Side-chain swaps in a nanobody against a DUF2513 protein

The target was a DUF2513 domain-containing protein from Bacillales: MKLNHEVVRNVLLTVEEHIGDRQKVDVNDLAKFPLLEKYEIQDIKYTVRKLKEARFLNVLITGTKDMEWIEIESLTYQGHEFLDNIRESGIWSETKGLASKVGSASLTILSEVAASIVKAKLGLS

The starting nanobody, numbered sequentially along its chain like the target, was: QLQLQESGPGLVKPSETLSLTCTVSGGSVSSSGYIFGWIRQPPGKGLEWIGHILFGEIPFYNPSLENRVTISVDTSKNQFSLKLSSVTAADTAVYYCARWRVSGIGADHRGQGTLVTVSS

Predicted starting complex, target first:
Amino acid sequence: MKLNHEVVRNVLLTVEEHIGDRQKVDVNDLAKFPLLEKYEIQDIKYTVRKLKEARFLNVLITGTKDMEWIEIESLTYQGHEFLDNIRESGIWSETKGLASKVGSASLTILSEVAASIVKAKLGLS
Amino acid sequence: QLQLQESGPGLVKPSETLSLTCTVSGGSVSSSGYIFGWIRQPPGKGLEWIGHILFGEIPFYNPSLENRVTISVDTSKNQFSLKLSSVTAADTAVYYCARWRVSGIGADHRGQGTLVTVSS
Repeated sequence: MKLNHEVVRNVLLTVEEHIGDRQKVDVNDLAKFPLLEKYEIQDIKYTVRKLKEARFLNVLITGTKDMEWIEIESLTYQGHEFLDNIRESGIWSETKGLASKVGSASLTILSEVAASIVKAKLGLS
Repeated sequence: QLQLQESGPGLVKPSETLSLTCTVSGGSVSSSGYIFGWIRQPPGKGLEWIGHILFGEIPFYNPSLENRVTISVDTSKNQFSLKLSSVTAADTAVYYCARWRVSGIGADHRGQGTLVTVSS
């Protein structure tokens, strides 16, 4: 399953806007929000799993080998930092472009490239 | 413990290329989670960011300098370098190499600095 980077950004935005502290949203209900409604549920589920694995998103996954429930809770501290760096569409576009030149599209690479772009704009000292 | 040490000529003629090397010890120049780069302080002025490099591969440059600056890495020697072309007296400064955490503020390590004077 290929990671769709637009779904990554849109999941983070949707969680920030619509899931309050100590609240949970089932992934099928998350998929109904405007920024996610045009994507296949399998892409959204895969993205949510990868965001959990990367420690950007608090997710509870329960179930058996035949059935699975995915509940989204909140952005982690690192998830908020990543989102803040990619919120602006120009930075996001540049992040994707630079990450592809490295030959990697992992969330870790995206996060570190985005942070470097922001630091470059602010002028490190 | 991580150490950064600048080396290179302290005097450069106008229109020539300023070239400095930073030798990294106690850590890798290509480490994930860190960026390595160059800053400078012209006499009587504040610090100015020149550029940095991520993963030893992805350079970012100050837009005011980007047409004249190149940062490169030699991973086999654990070094990174600065080349600044077509220098003028305005490029006279103390040059520092530095490391930042990608997620942090300010440099977590900085060299002692080397004065580079641009003069005939």

All structures and changes in binding described here were predicted, not measured.

The first candidate carried the swap H52Y in the binder's CDR2 loop, where the histidine lay against target A120 and L124. It was predicted to impair binding, and the starting design remained the reference, the best design so far. No reliable complex emerged; perhaps the larger ring did not fit among its existing neighbours.

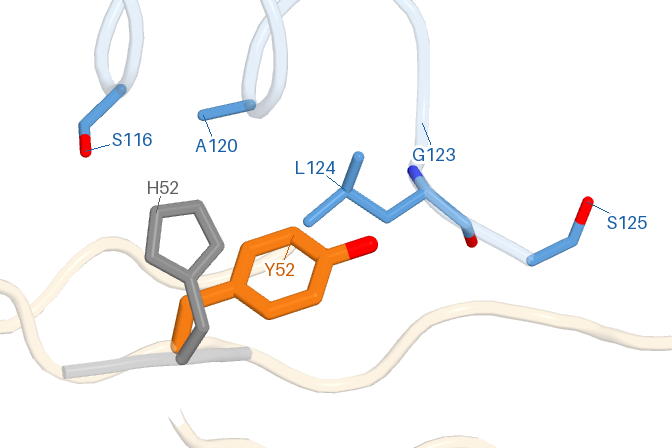
H52Y overlaid on the reference pose, with the old side chain gray, the new one orange, and target residues including S116, A120 and L124 blue. In every panel, a dashed line is a polar contact in that particular model; the text counts only contacts that most of the models share.

In CDR1, I35D replaced an isoleucine that grazed target S116, K119 and L124. This was predicted to impair binding. The candidate's placement was uncertain, leaving no contacts to explain the loss.

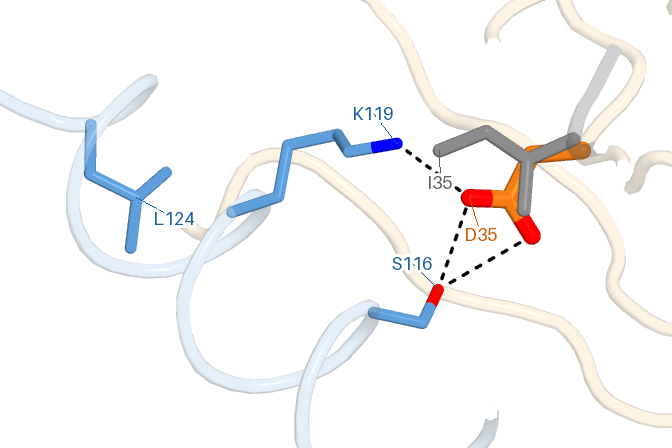
I35D beside target S116, K119 and L124.

The next candidate combined E57L with V102D. Binder E57 only brushed the target's V102, while the binder's own V102, in CDR3, rested on target E112 and A115 and hydrogen-bonded to K119 through its backbone. The pair was predicted to impair binding and gave no dependable pose. An aspartate beside acidic E112 may have been repelled, although neither swap was tested alone.

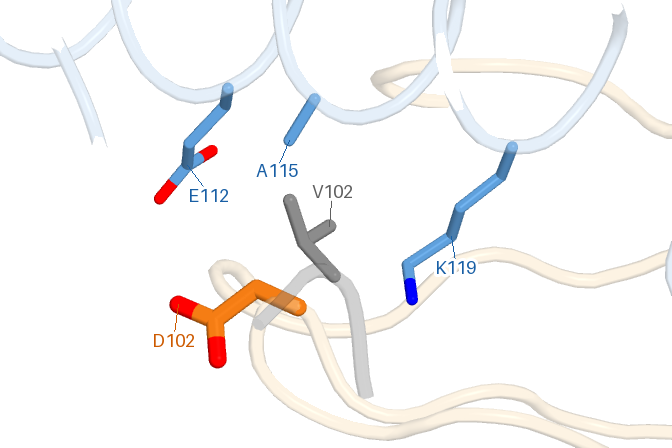
V102D overlaid on the reference pose near target E112, A115 and K119.

S103Y enlarged a CDR3 serine that scarcely reached target E81 and K119. The swap was predicted to improve binding greatly, and this candidate became the reference. The tyrosine packed against target E81, S111 and A115 and hydrogen-bonded to the S111 backbone. Its ring apparently bridged helical surfaces that serine could not span, outweighing the loss of binder V102's bond to target K119.

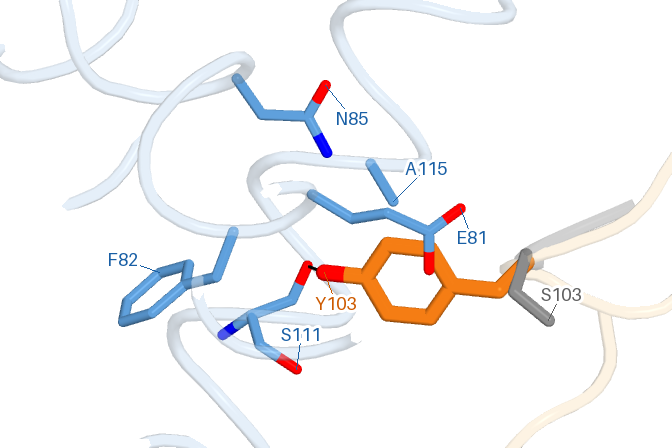
S103Y among target E81, F82, N85, S111 and A115.

P59T, I105L and G106E together changed binder residues that had no lasting contact with the target. Predicted binding was essentially unchanged, so the reference stood. L105 skimmed target K119 and S125, E106 skimmed S125, and binder V102 regained its backbone bond to K119, with no evident net benefit.

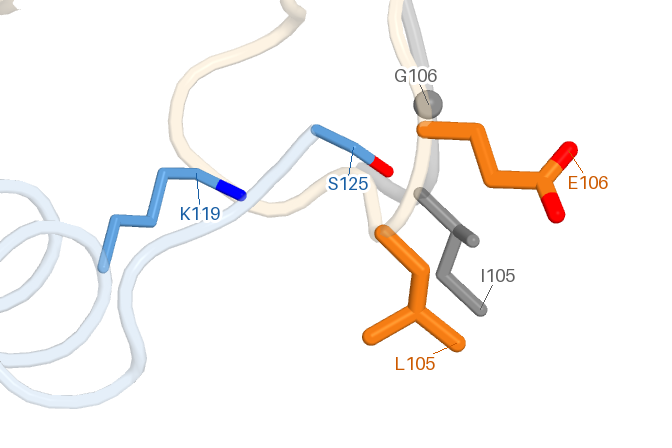
I105L and G106E near target K119 and S125.

I35A and Y103G trimmed two side chains: the isoleucine, which now leaned on target K119, and the tyrosine lying across target E81, S111 and A115. Together they were predicted to impair binding severely. No convincing complex formed in the model. Lost packing and a more flexible CDR3 were plausible causes, but the share of each swap was unknown.

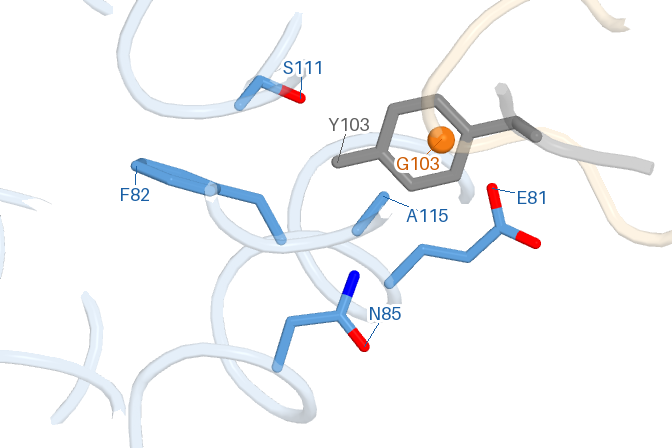
Y103G facing target E81, S111 and A115.

I35D was then tried with Y103 present, replacing the isoleucine against target K119. It was predicted to impair binding. The aspartate hydrogen-bonded to target S116, and the backbones of binder R101 and V102 gained bonds to K119. These bonds may not have repaid the cost of stripping water from a charged group.

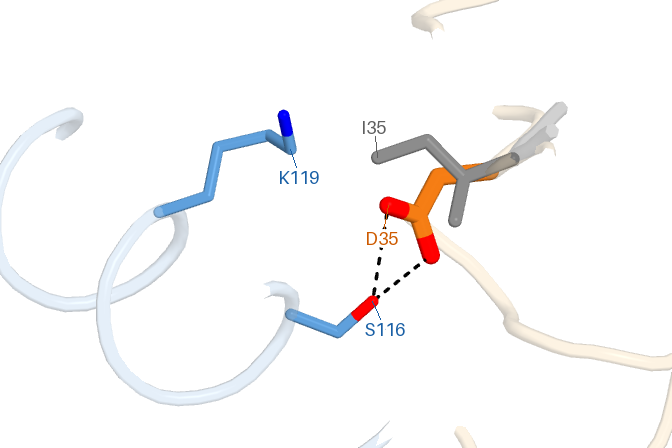
I35D next to target S116 and K119.

Another candidate joined F55L, Y103S and I105A. Binder F55 covered target I109 and E112, Y103 held its patch around target S111, and I105 had no regular partner. The combination was predicted to impair binding. L55 kept only a light touch on its partners and S103 just reached target E81, suggesting that the smaller residues left surface uncovered.

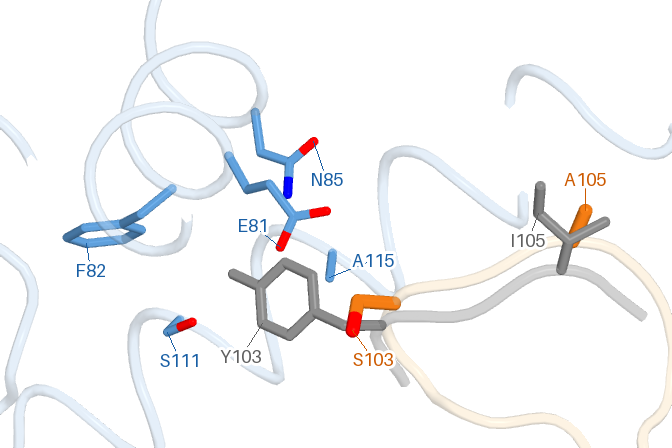
Y103S and I105A with target E81, S111 and A115.

Y103T exchanged only the ring that spanned target E81, S111 and A115. The prediction was impaired binding. Threonine made glancing contact with target E81 and K119 and no bond to S111. A hydroxyl on a short side chain was apparently no substitute for the reach and broad face of tyrosine.

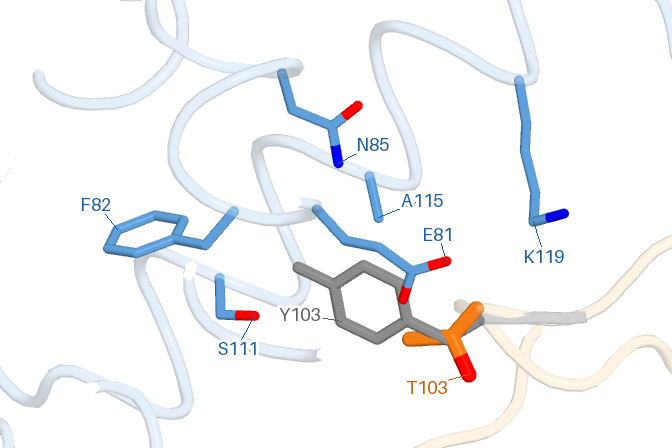
Y103T near target E81, S111, A115 and K119.

S31E, I35D and H52Y came next as a set. Binder S31 had no consistent contact, I35 lay on target K119, and H52 hydrogen-bonded to target S116 while resting on A120. The set was predicted to improve binding and was carried forward as the reference. D35 formed a hydrogen bond to S116 and a salt bridge with K119. Y52 packed against K119 and A120 and bonded to the backbones of S116 and A120. E31 found no steady partner, and binder G104 lost its backbone bond to K119.

Both I35D and H52Y had been unfavorable alone, so they may have worked as a pair, the ring holding the lysine where the aspartate could meet its charge. This remained an inference, since S31E came with them and H52Y was never tested alone in the presence of Y103.

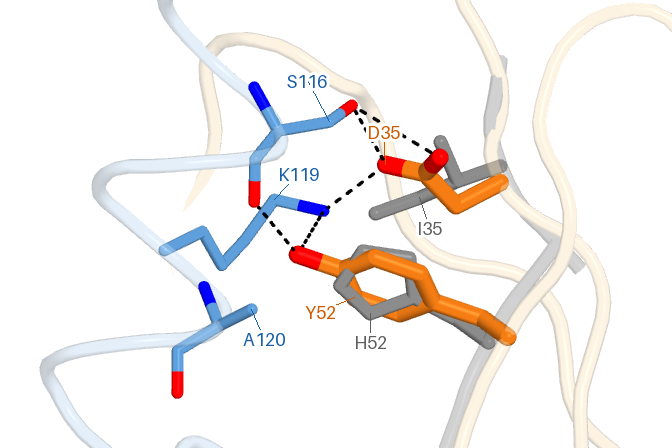
H52Y and I35D around target S116, K119 and A120.

On this new reference, F55L alone removed the aromatic ring over target I109 and E112. It was predicted to impair binding sharply. Leucine hardly reached either residue, and binder Y103 also lost its packing on target E81. Hydrophobic character alone seemed insufficient here; the size and flat shape of phenylalanine probably mattered.

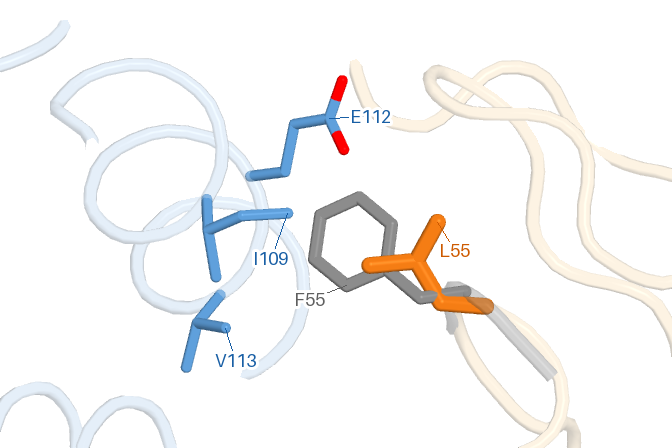
F55L beside target I109, E112 and V113.

Y52R put a flexible, positive side chain where tyrosine engaged target S116, K119 and A120. A large impairment of binding was predicted. Arginine bonded instead to the backbone of target L124, and binder D35 lost its bond to S116, although G104 recovered its bond to K119. Losing the ring and adding a like charge near the lysine probably disturbed the arrangement around D35.

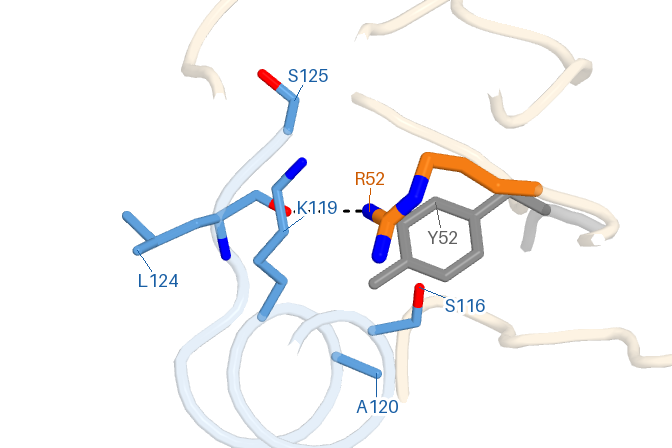
Y52R among target S116, K119, A120 and L124.

G33K, Y52Q and Y103S altered a glycine whose backbone bonded to target E112, along with the tyrosines at target A120 and S111. This candidate was predicted to impair binding heavily and could not be placed with confidence. Removing both rings could have sufficed, so the effect of the lysine stayed unresolved.

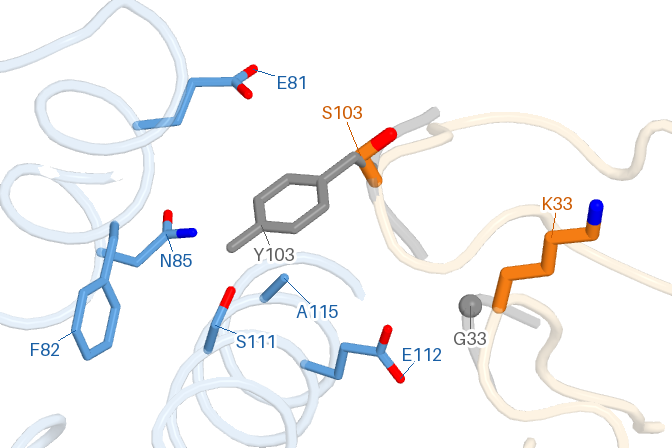
Y103S and G33K overlaid on the reference pose near target E81, S111, E112 and A115.

Y52H and Y103S restored two starting residues, replacing the rings that lay on target K119 and A120 and on E81 and A115. These reversions were predicted to impair binding greatly, and no trustworthy pose resulted. The candidate resembled the early I35D design, suggesting again that the aspartate was poorly tolerated without the tyrosines.

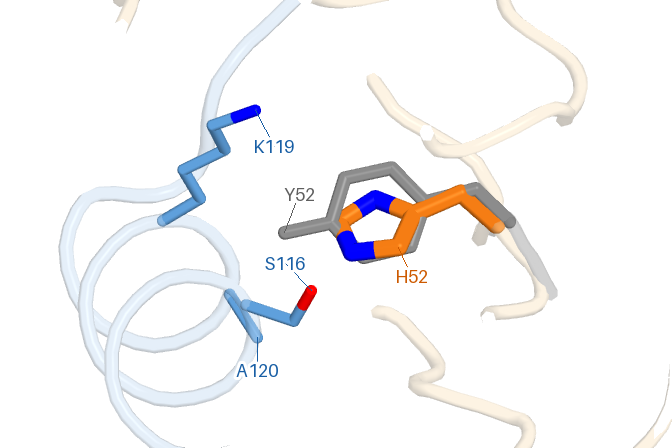
Y52H next to target S116, K119 and A120.

S30T and A107P lay at the margins: binder S30 had no stable target contact, and A107 in CDR3 lightly touched target S125. The pair was predicted to improve binding and entered the reference. T30 stayed free of the target and P107 still only brushed S125, so the contacts did not explain the gain. Proline may have stiffened the loop, but neither swap was isolated.

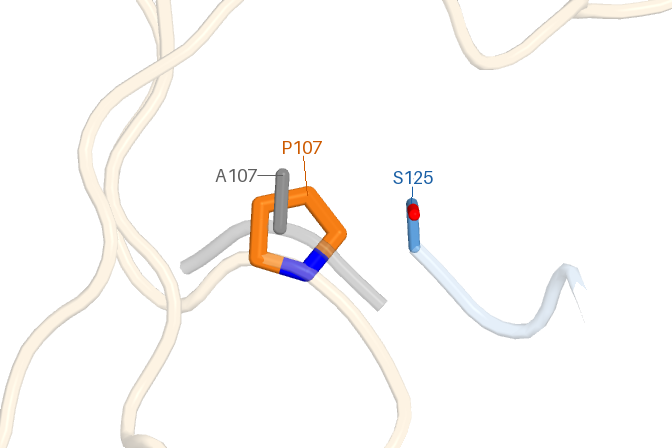
A107P near target S125.

S32M, I58R and F60L were made together. Binder S32 hydrogen-bonded to target E112, I58 sat on target L98 and V102, and F60 covered target L98, S116, I117 and A120. The swaps were predicted to impair binding severely, leaving the pose uncertain. Any of them could have contributed, by removing a hydroxyl, bringing charge to a nonpolar patch or shrinking the side chain that covered it.

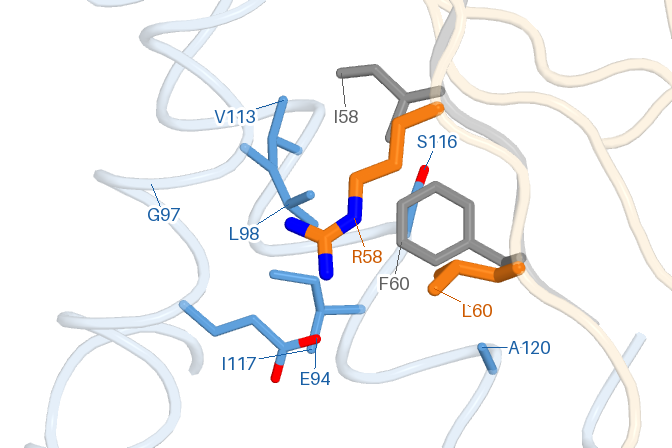
F60L and I58R overlaid on the reference pose near target L98, S116, I117 and A120.

L54Y enlarged a CDR2 leucine nestled against target E112 and V113. It was predicted to impair binding. The tyrosine kept those partners, reached target I109 and hydrogen-bonded to E112. However, binder S32 lost its bond to E112, F55 its packing on E112, and Y52 its packing on target S116. The bulkier ring apparently gained contacts at its neighbours' expense.

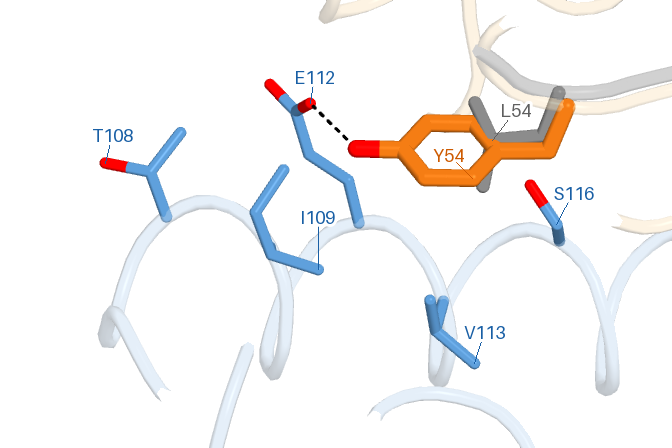
L54Y among target I109, E112, V113 and S116.

The best design overall carried S30T, S31E, I35D, H52Y, S103Y and A107P, which together were predicted to improve binding greatly over the start: QLQLQESGPGLVKPSETLSLTCTVSGGSVTESGYDFGWIRQPPGKGLEWIGYILFGEIPFYNPSLENRVTISVDTSKNQFSLKLSSVTAADTAVYYCARWRVYGIGPDHRGQGTLVTVSS

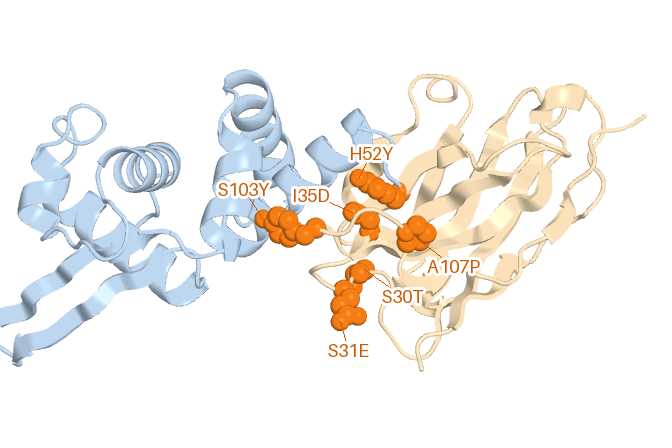
The final complex, with the target pale blue, the binder pale orange and side chains that differ from the start as orange spheres.

The predictions favored a binder that laid aromatic rings along the target helix running through I109 to A120. The clearest cases were tyrosine at binder position 103, reaching target E81, S111 and A115, and phenylalanine at 55, over target I109 and E112. Around target S116 and K119, they favored binder Y52 and D35 together, though neither had helped singly. The best design also kept a compact leucine at 54, nonpolar I58 and F60 by target L98, and small S32 and G33 bonded to target E112, although the last four were tested only in combinations.

The predictions disfavored smaller side chains at binder positions 55 and 103, arginine at 52 and tyrosine at 54. Less certainly, they argued against an acid beside target E112 or a charge on the patch around target L98. Added hydrogen bonds alone were no guarantee of better predicted binding.